User: The target is a DUF86 domain-containing protein from Sporomusaceae.

Target sequence: MVKRDVLERKLYQIEKSLRKIQVYTSMNYDEFISHPVARDVVEYNLFIIINCMIDIVNHIVADEELGEIDVLSDGFRILSDHGYWTKLQAAIYIKMVAFRNMIAHQYIDVDANVVYMILQEKLKDVETFKQQVIDKI

Starting nanobody, numbered sequentially: QVQLQESGGGLVQAGGSLRLSCAASGYTDSIDLMGWYRQAPGKEREFVAAISRGGRTYYADSVKGRFTISRDNAKNTVYLQMNSLKPEDTAVYYCAADFGGSWGFDYWGQGTQVTVSS

In silico complex, binder last:
């Protein structure tokens, strides 16, 4: 109950980062690939979004004493075990953490074509996460 | 648990055409994006084309207007029609897919050789 404000601030940060990258969804492929900063802005905000998701999950697991977290993605599995989302949905969130880890490794360039396709095809996964958290608080 | 099998590669003269196919098997209901990358000798692997389950297509600049990607969702098969082939298109072509709604391509075929002679 007291932790609700922390979760709402993280959800708000997710929404802010989504709004920042949504201006780039109207770019066609050629515009995006040749754009001087769009890839960097989108990658950075996807990194922020996924870190906020991890933070939300870790807060819930710790506050409700649901288990131990050893790696960044553990909390998504733990919350699936406690009815927050299905195992299939948890697998998607865990793969988003894998993408976040790719961004964090500077010597492994994330393919700009993949960034554009995520922007066009995968943002629904963020909206689903937000709604599943909202429904439980 | 997804396997990707490419076919249709070969030798063709410049200006000719080839059609590549990639069939996915296994847990294919969770595949959203399928596509093609290529790697020429001494070069990095590069994006060629991709298509979503909903039919949205993506093309690299170097192949626009010459290559067409299409998809049969019932067969979980993606096709790459390559027209007006150039020697610069010579490469190993790899099929790629996302699995389980992955953010990025996490499954890859073994590749098929395309050779375009002068």

Expert: All structures and binding effects discussed here are computed, not measured.

User: What do Y58D, D98H and F99H do? In the binder's CDR2, Y58 lies against target Y116, M117 and Q120 and hydrogen-bonds to E121. In CDR3, D98 forms a salt bridge with target K122, and F99's backbone hydrogen-bonds to K95.

Expert: The calculation strongly disfavors this mutant and finds no reliable pose. Aspartate near target E121 may be repelled, but the three mutations cannot be separated.

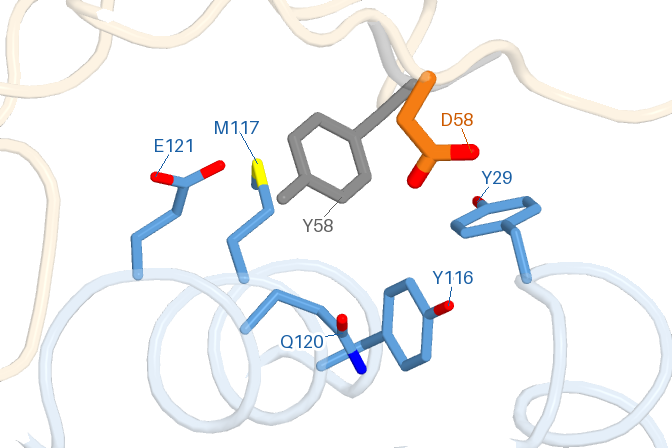
Y58D laid onto the earlier pose near target Y116, M117 and E121, with the old side chain gray, the new orange and target residues blue. Here and below, any dashes link polar atoms that lie close in one sampled model; a bond that most other predictions lack is treated as absent in the text.

User: And Y58R with D98G, replacing the same ring and salt bridge?

Expert: Affinity is expected to fall sharply. R58 reaches target Y29, N113 and Y116, while G98 makes no lasting contact. Binder positions 47, 50 and 58 all leave target M117, possibly exposing a hydrophobic surface.

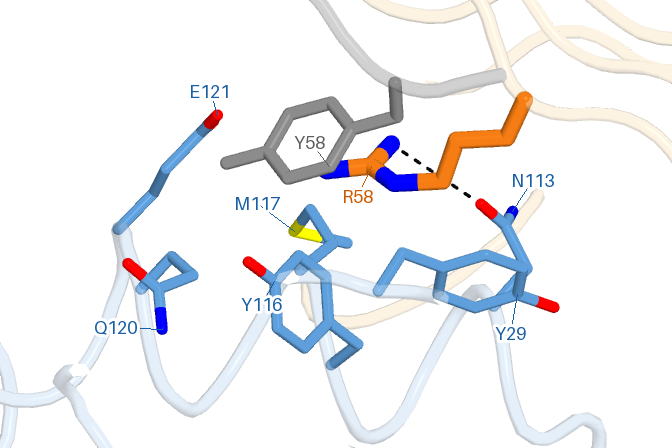
Y58R with target Y29, N113, Y116 and M117.

User: How about L33I, Y58M and F105Y? CDR1's L33 touches target M117, CDR3's F105 touches V114 and M117, and Y58 covers Y116, M117 and Q120.

Expert: Together they are predicted to boost binding, and this mutant becomes the incumbent. I33 keeps target M117, and M58 spans Y29, N113, Y116 and M117. Y105 and framework Y37 both hydrogen-bond to target N113. Flexible packing and a better-paired amide may help, though no mutation is isolated.

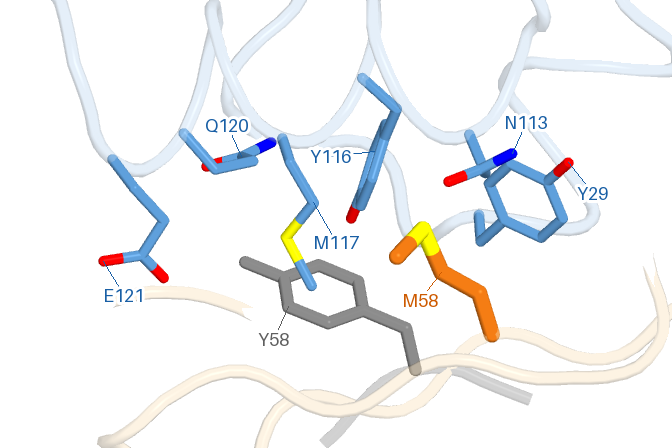
Y58M with target Y29, N113, Y116 and M117.

User: What of R56H with W103V? CDR2's R56 touches target Y116 and Q120 and pairs with E121. CDR3's W103 nestles among target L46, I50, M96, F99, I118, K122 and V126, hydrogen-bonding to D125.

Expert: The pair is predicted to be harmful. H56 loses the salt bridge, and V103 reaches only target K95, A98 and F99. Valine is probably too small for the pocket, though either loss could matter.

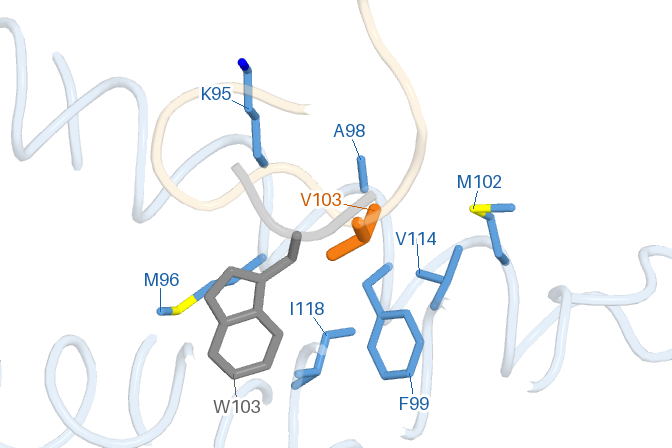
W103V with target K95, A98 and F99.

User: CDR2's S52 rests against target E121. What does S52N do?

Expert: It is expected to reduce affinity. N52 hydrogen-bonds to E121, but binder R56 loses its salt bridge there and M58 leaves target M117. The new bond seems a poor trade.

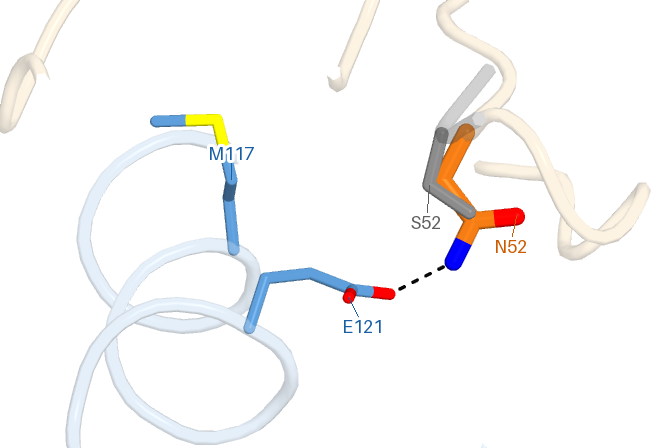
S52N with target M117 and E121.

User: What about M34Y and G100E? CDR1's M34 has no persistent target contact, and CDR3's G100 only grazes target I92.

Expert: The calculation favors this mutant, making it the incumbent. Y34 also stays off the target, while the backbones of binder E100 and F99 hydrogen-bond to target K122. The loop may settle better around that lysine, but neither mutation can claim the credit alone.

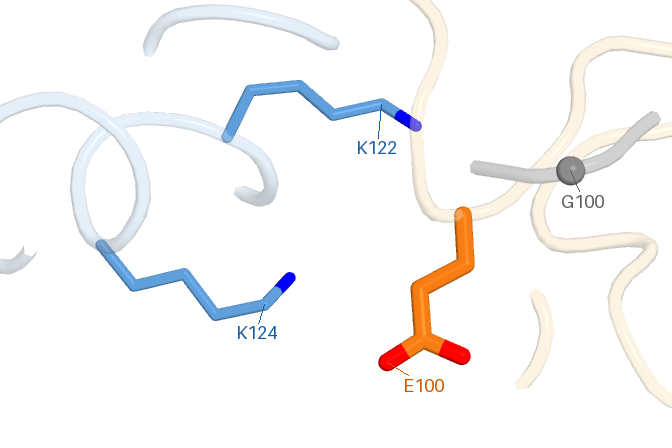
G100E near target K122 and K124, with the old binder laid onto the new pose.

User: CDR1's D32 and CDR3's D98 both form salt bridges with target K122. What if they become D32N and D98R?

Expert: Predicted binding diminishes greatly. N32 merely brushes target E121, which now pairs with R98 instead of binder R56. Removing both acids and adding a positive charge near K122 is a plausible cause.

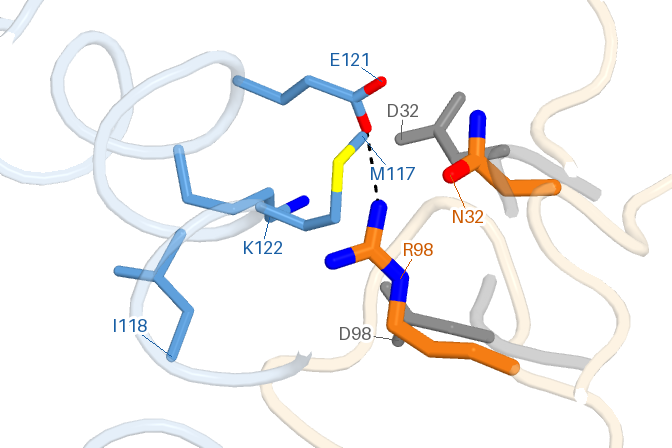
D98R and D32N with target E121 and K122.

User: And S52G, D98H and G101Q? S52 now touches target M117, D98 pairs with K122, and CDR3's G101 skims I92 and K95.

Expert: They are predicted to be very harmful. Q101 settles against target I92, but G52 loses contact, H98 hardly reaches K122, and binder S102 loses its backbone bond to that lysine. Replacing glycine may strain the loop, though the blame cannot be assigned.

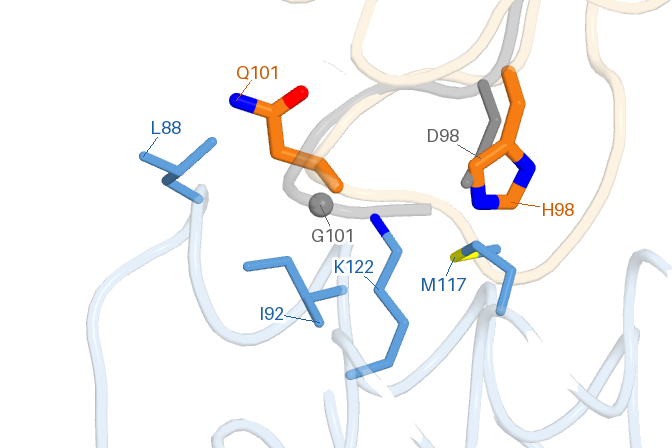
G101Q and D98H with target I92 and K122.

User: Suppose Y34M, M58Y and Y105F restore three starting residues. Y34 is off the target, M58 spans target Y29, N113, Y116 and M117, and Y105 contacts N113 and V114.

Expert: A large drop in affinity is expected. Y58 regains its hydrogen bond to target E121 but leaves Y29 and N113. Both F105 and binder Y37 lack bonds to N113, suggesting that this amide's partners matter.

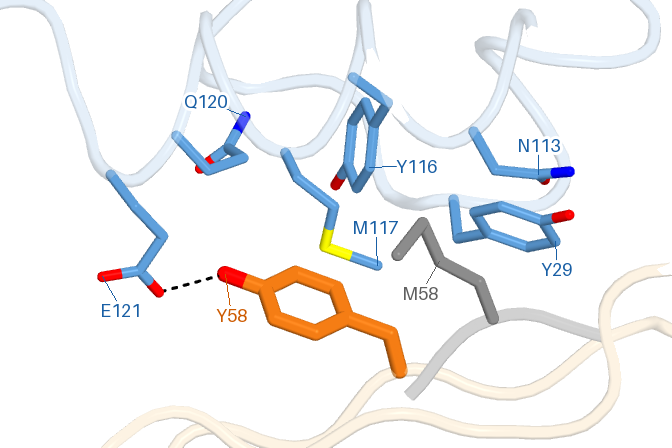
M58Y with target Y29, N113 and E121.

User: What about M58Y, D98M and W103R? These replace the methionine over target Y116 and M117, an acid paired with K122, and the pocket tryptophan.

Expert: This mutant is heavily disfavored by the calculation, with no trustworthy pose. Arginine would put a charge into a mostly hydrophobic pocket, a likely but unisolated cause.

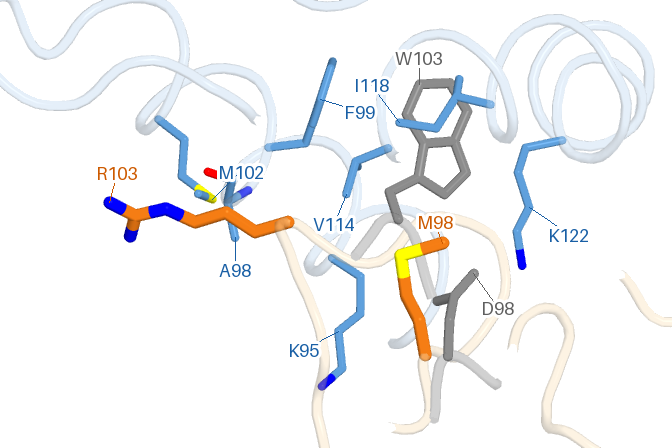
W103R and D98M laid onto the earlier pose near target F99, I118 and K122.

User: And D98M alone, replacing that salt bridge to target K122?

Expert: It is expected to enhance affinity, and the mutant takes over as incumbent. M98 lies against target V114, while binder D32 still pairs with K122. Hydrophobic contact appears worth more here than a second salt bridge, so losing D98's charge is unlikely to explain the earlier setbacks by itself.

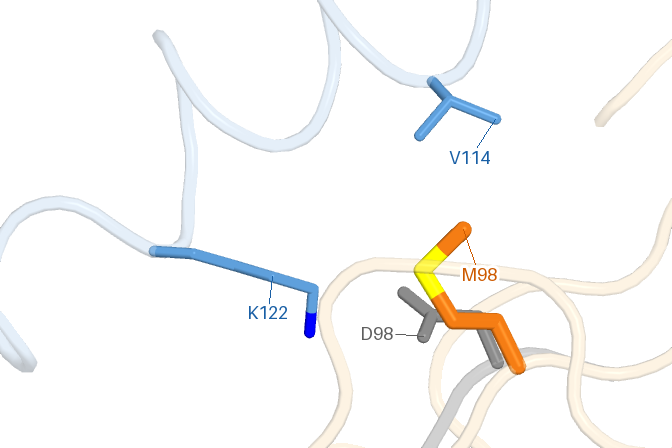
D98M with target V114 and K122.

User: What does W103Y do, given that W103 fills the pocket and hydrogen-bonds to target D125?

Expert: It is predicted to be harmless but no real gain, so the incumbent stays. Y103 gives up target L46, I50 and V126, yet keeps M96, F99 and I118 and hydrogen-bonds to D125 and the K122 backbone. Polar bonding may offset the shallower fit.

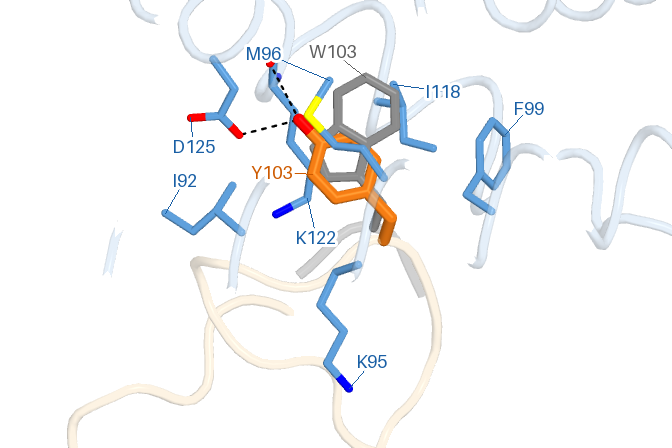
W103Y with target M96, F99, K122 and D125.

User: How do M58Y, W103F and Y105F fare? M58 and Y105 both contact target N113, and W103 bonds to D125.

Expert: They are predicted to diminish binding severely. F103 stays in the pocket but cannot bond to target D125. Y58 leaves N113, and the hydrogen bonds to it from binder positions 37 and 105 vanish. Keeping aromatic bulk without these polar links seems insufficient.

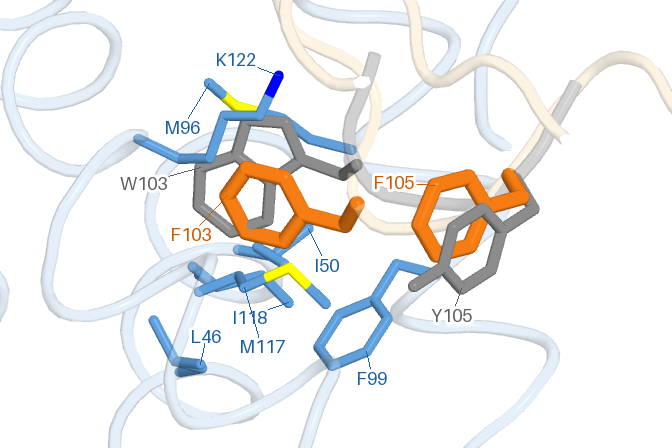
W103F and Y105F with target I50, M96, F99 and M117.

User: What about I33R, S52G and S102W? I33 and S52 touch target M117, and CDR3's S102 bonds to K122 through its backbone.

Expert: The calculation disfavors them by a wide margin. R33 keeps target M117, while G52 scarcely meets it. The pose shifts as W102 takes up much of the pocket and bonds to D125, so the neighboring tryptophans may be competing for one site.

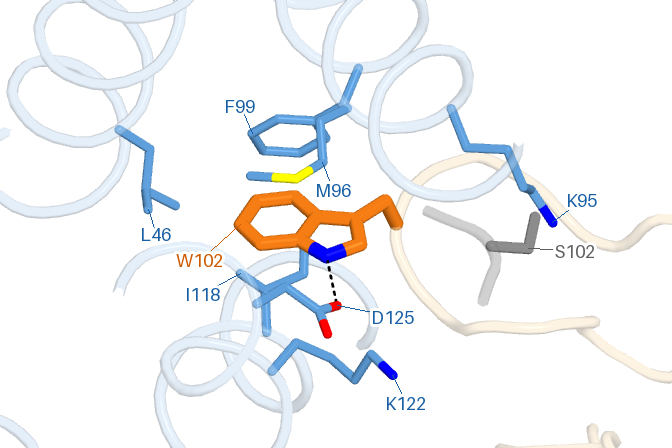
S102W near target M96, F99 and D125, with the old binder laid onto the new pose.

User: And S102T, at that same backbone link to target K122?

Expert: Expected affinity goes down. T102 keeps the bond and adds contact with target K95, so the contacts do not explain the decline.

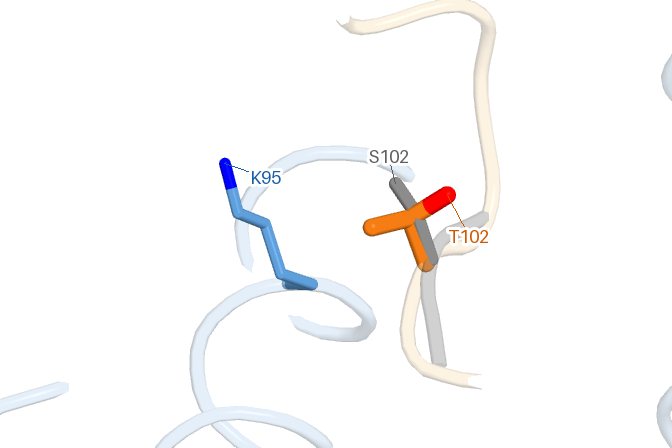
S102T with target K95.

User: What does S52R do to the serine lying against target M117?

Expert: It is predicted to be highly harmful. R52 forms a salt bridge with target E121, but binder R56 loses M117 and Q120. As with asparagine, a larger residue reaching for E121 appears to disturb R56.

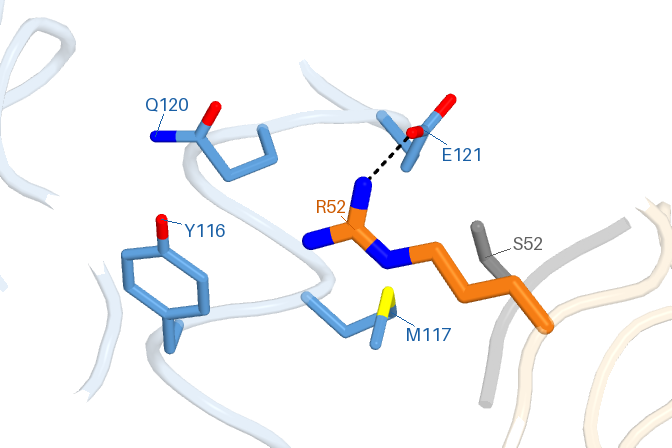
S52R with target M117, Q120 and E121.

User: Which design is best overall, and what does this target want?

Expert: The best carries L33I, M34Y, Y58M, D98M, G100E and F105Y, and is predicted to bind far better than the start.

Its sequence: QVQLQESGGGLVQAGGSLRLSCAASGYTDSIDIYGWYRQAPGKEREFVAAISRGGRTMYADSVKGRFTISRDNAKNTVYLQMNSLKPEDTAVYYCAAMFEGSWGYDYWGQGTQVTVSS

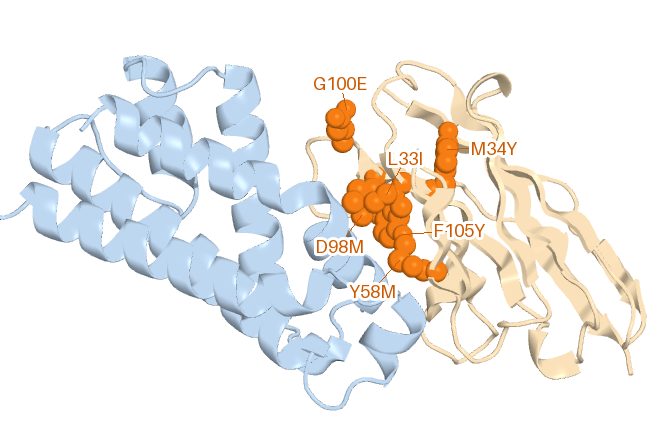
The final complex, with the target pale blue, the binder pale orange and the changed side chains as orange spheres.

The predictions favor an aromatic hydrogen-bond donor, tryptophan or tyrosine, at binder position 103, seated against target M96, F99 and I118 and bonded to D125. They favor methionine at 98 against target V114. The best design also covers target M117 with I33 and M58, and gives N113 two hydroxyl partners in Y37 and Y105, though these are never tested singly.

Around this core, binder D32 and the CDR3 backbone hold target K122, while binder R56, K64 and D106 pair with target E121, D30 and K95, respectively. The calculation favors keeping serine at 52 and 102 over the larger residues tried. It also disfavors every mutant with valine, arginine or phenylalanine at 103, and every one that replaces M58 with tyrosine, although those all carry other mutations too.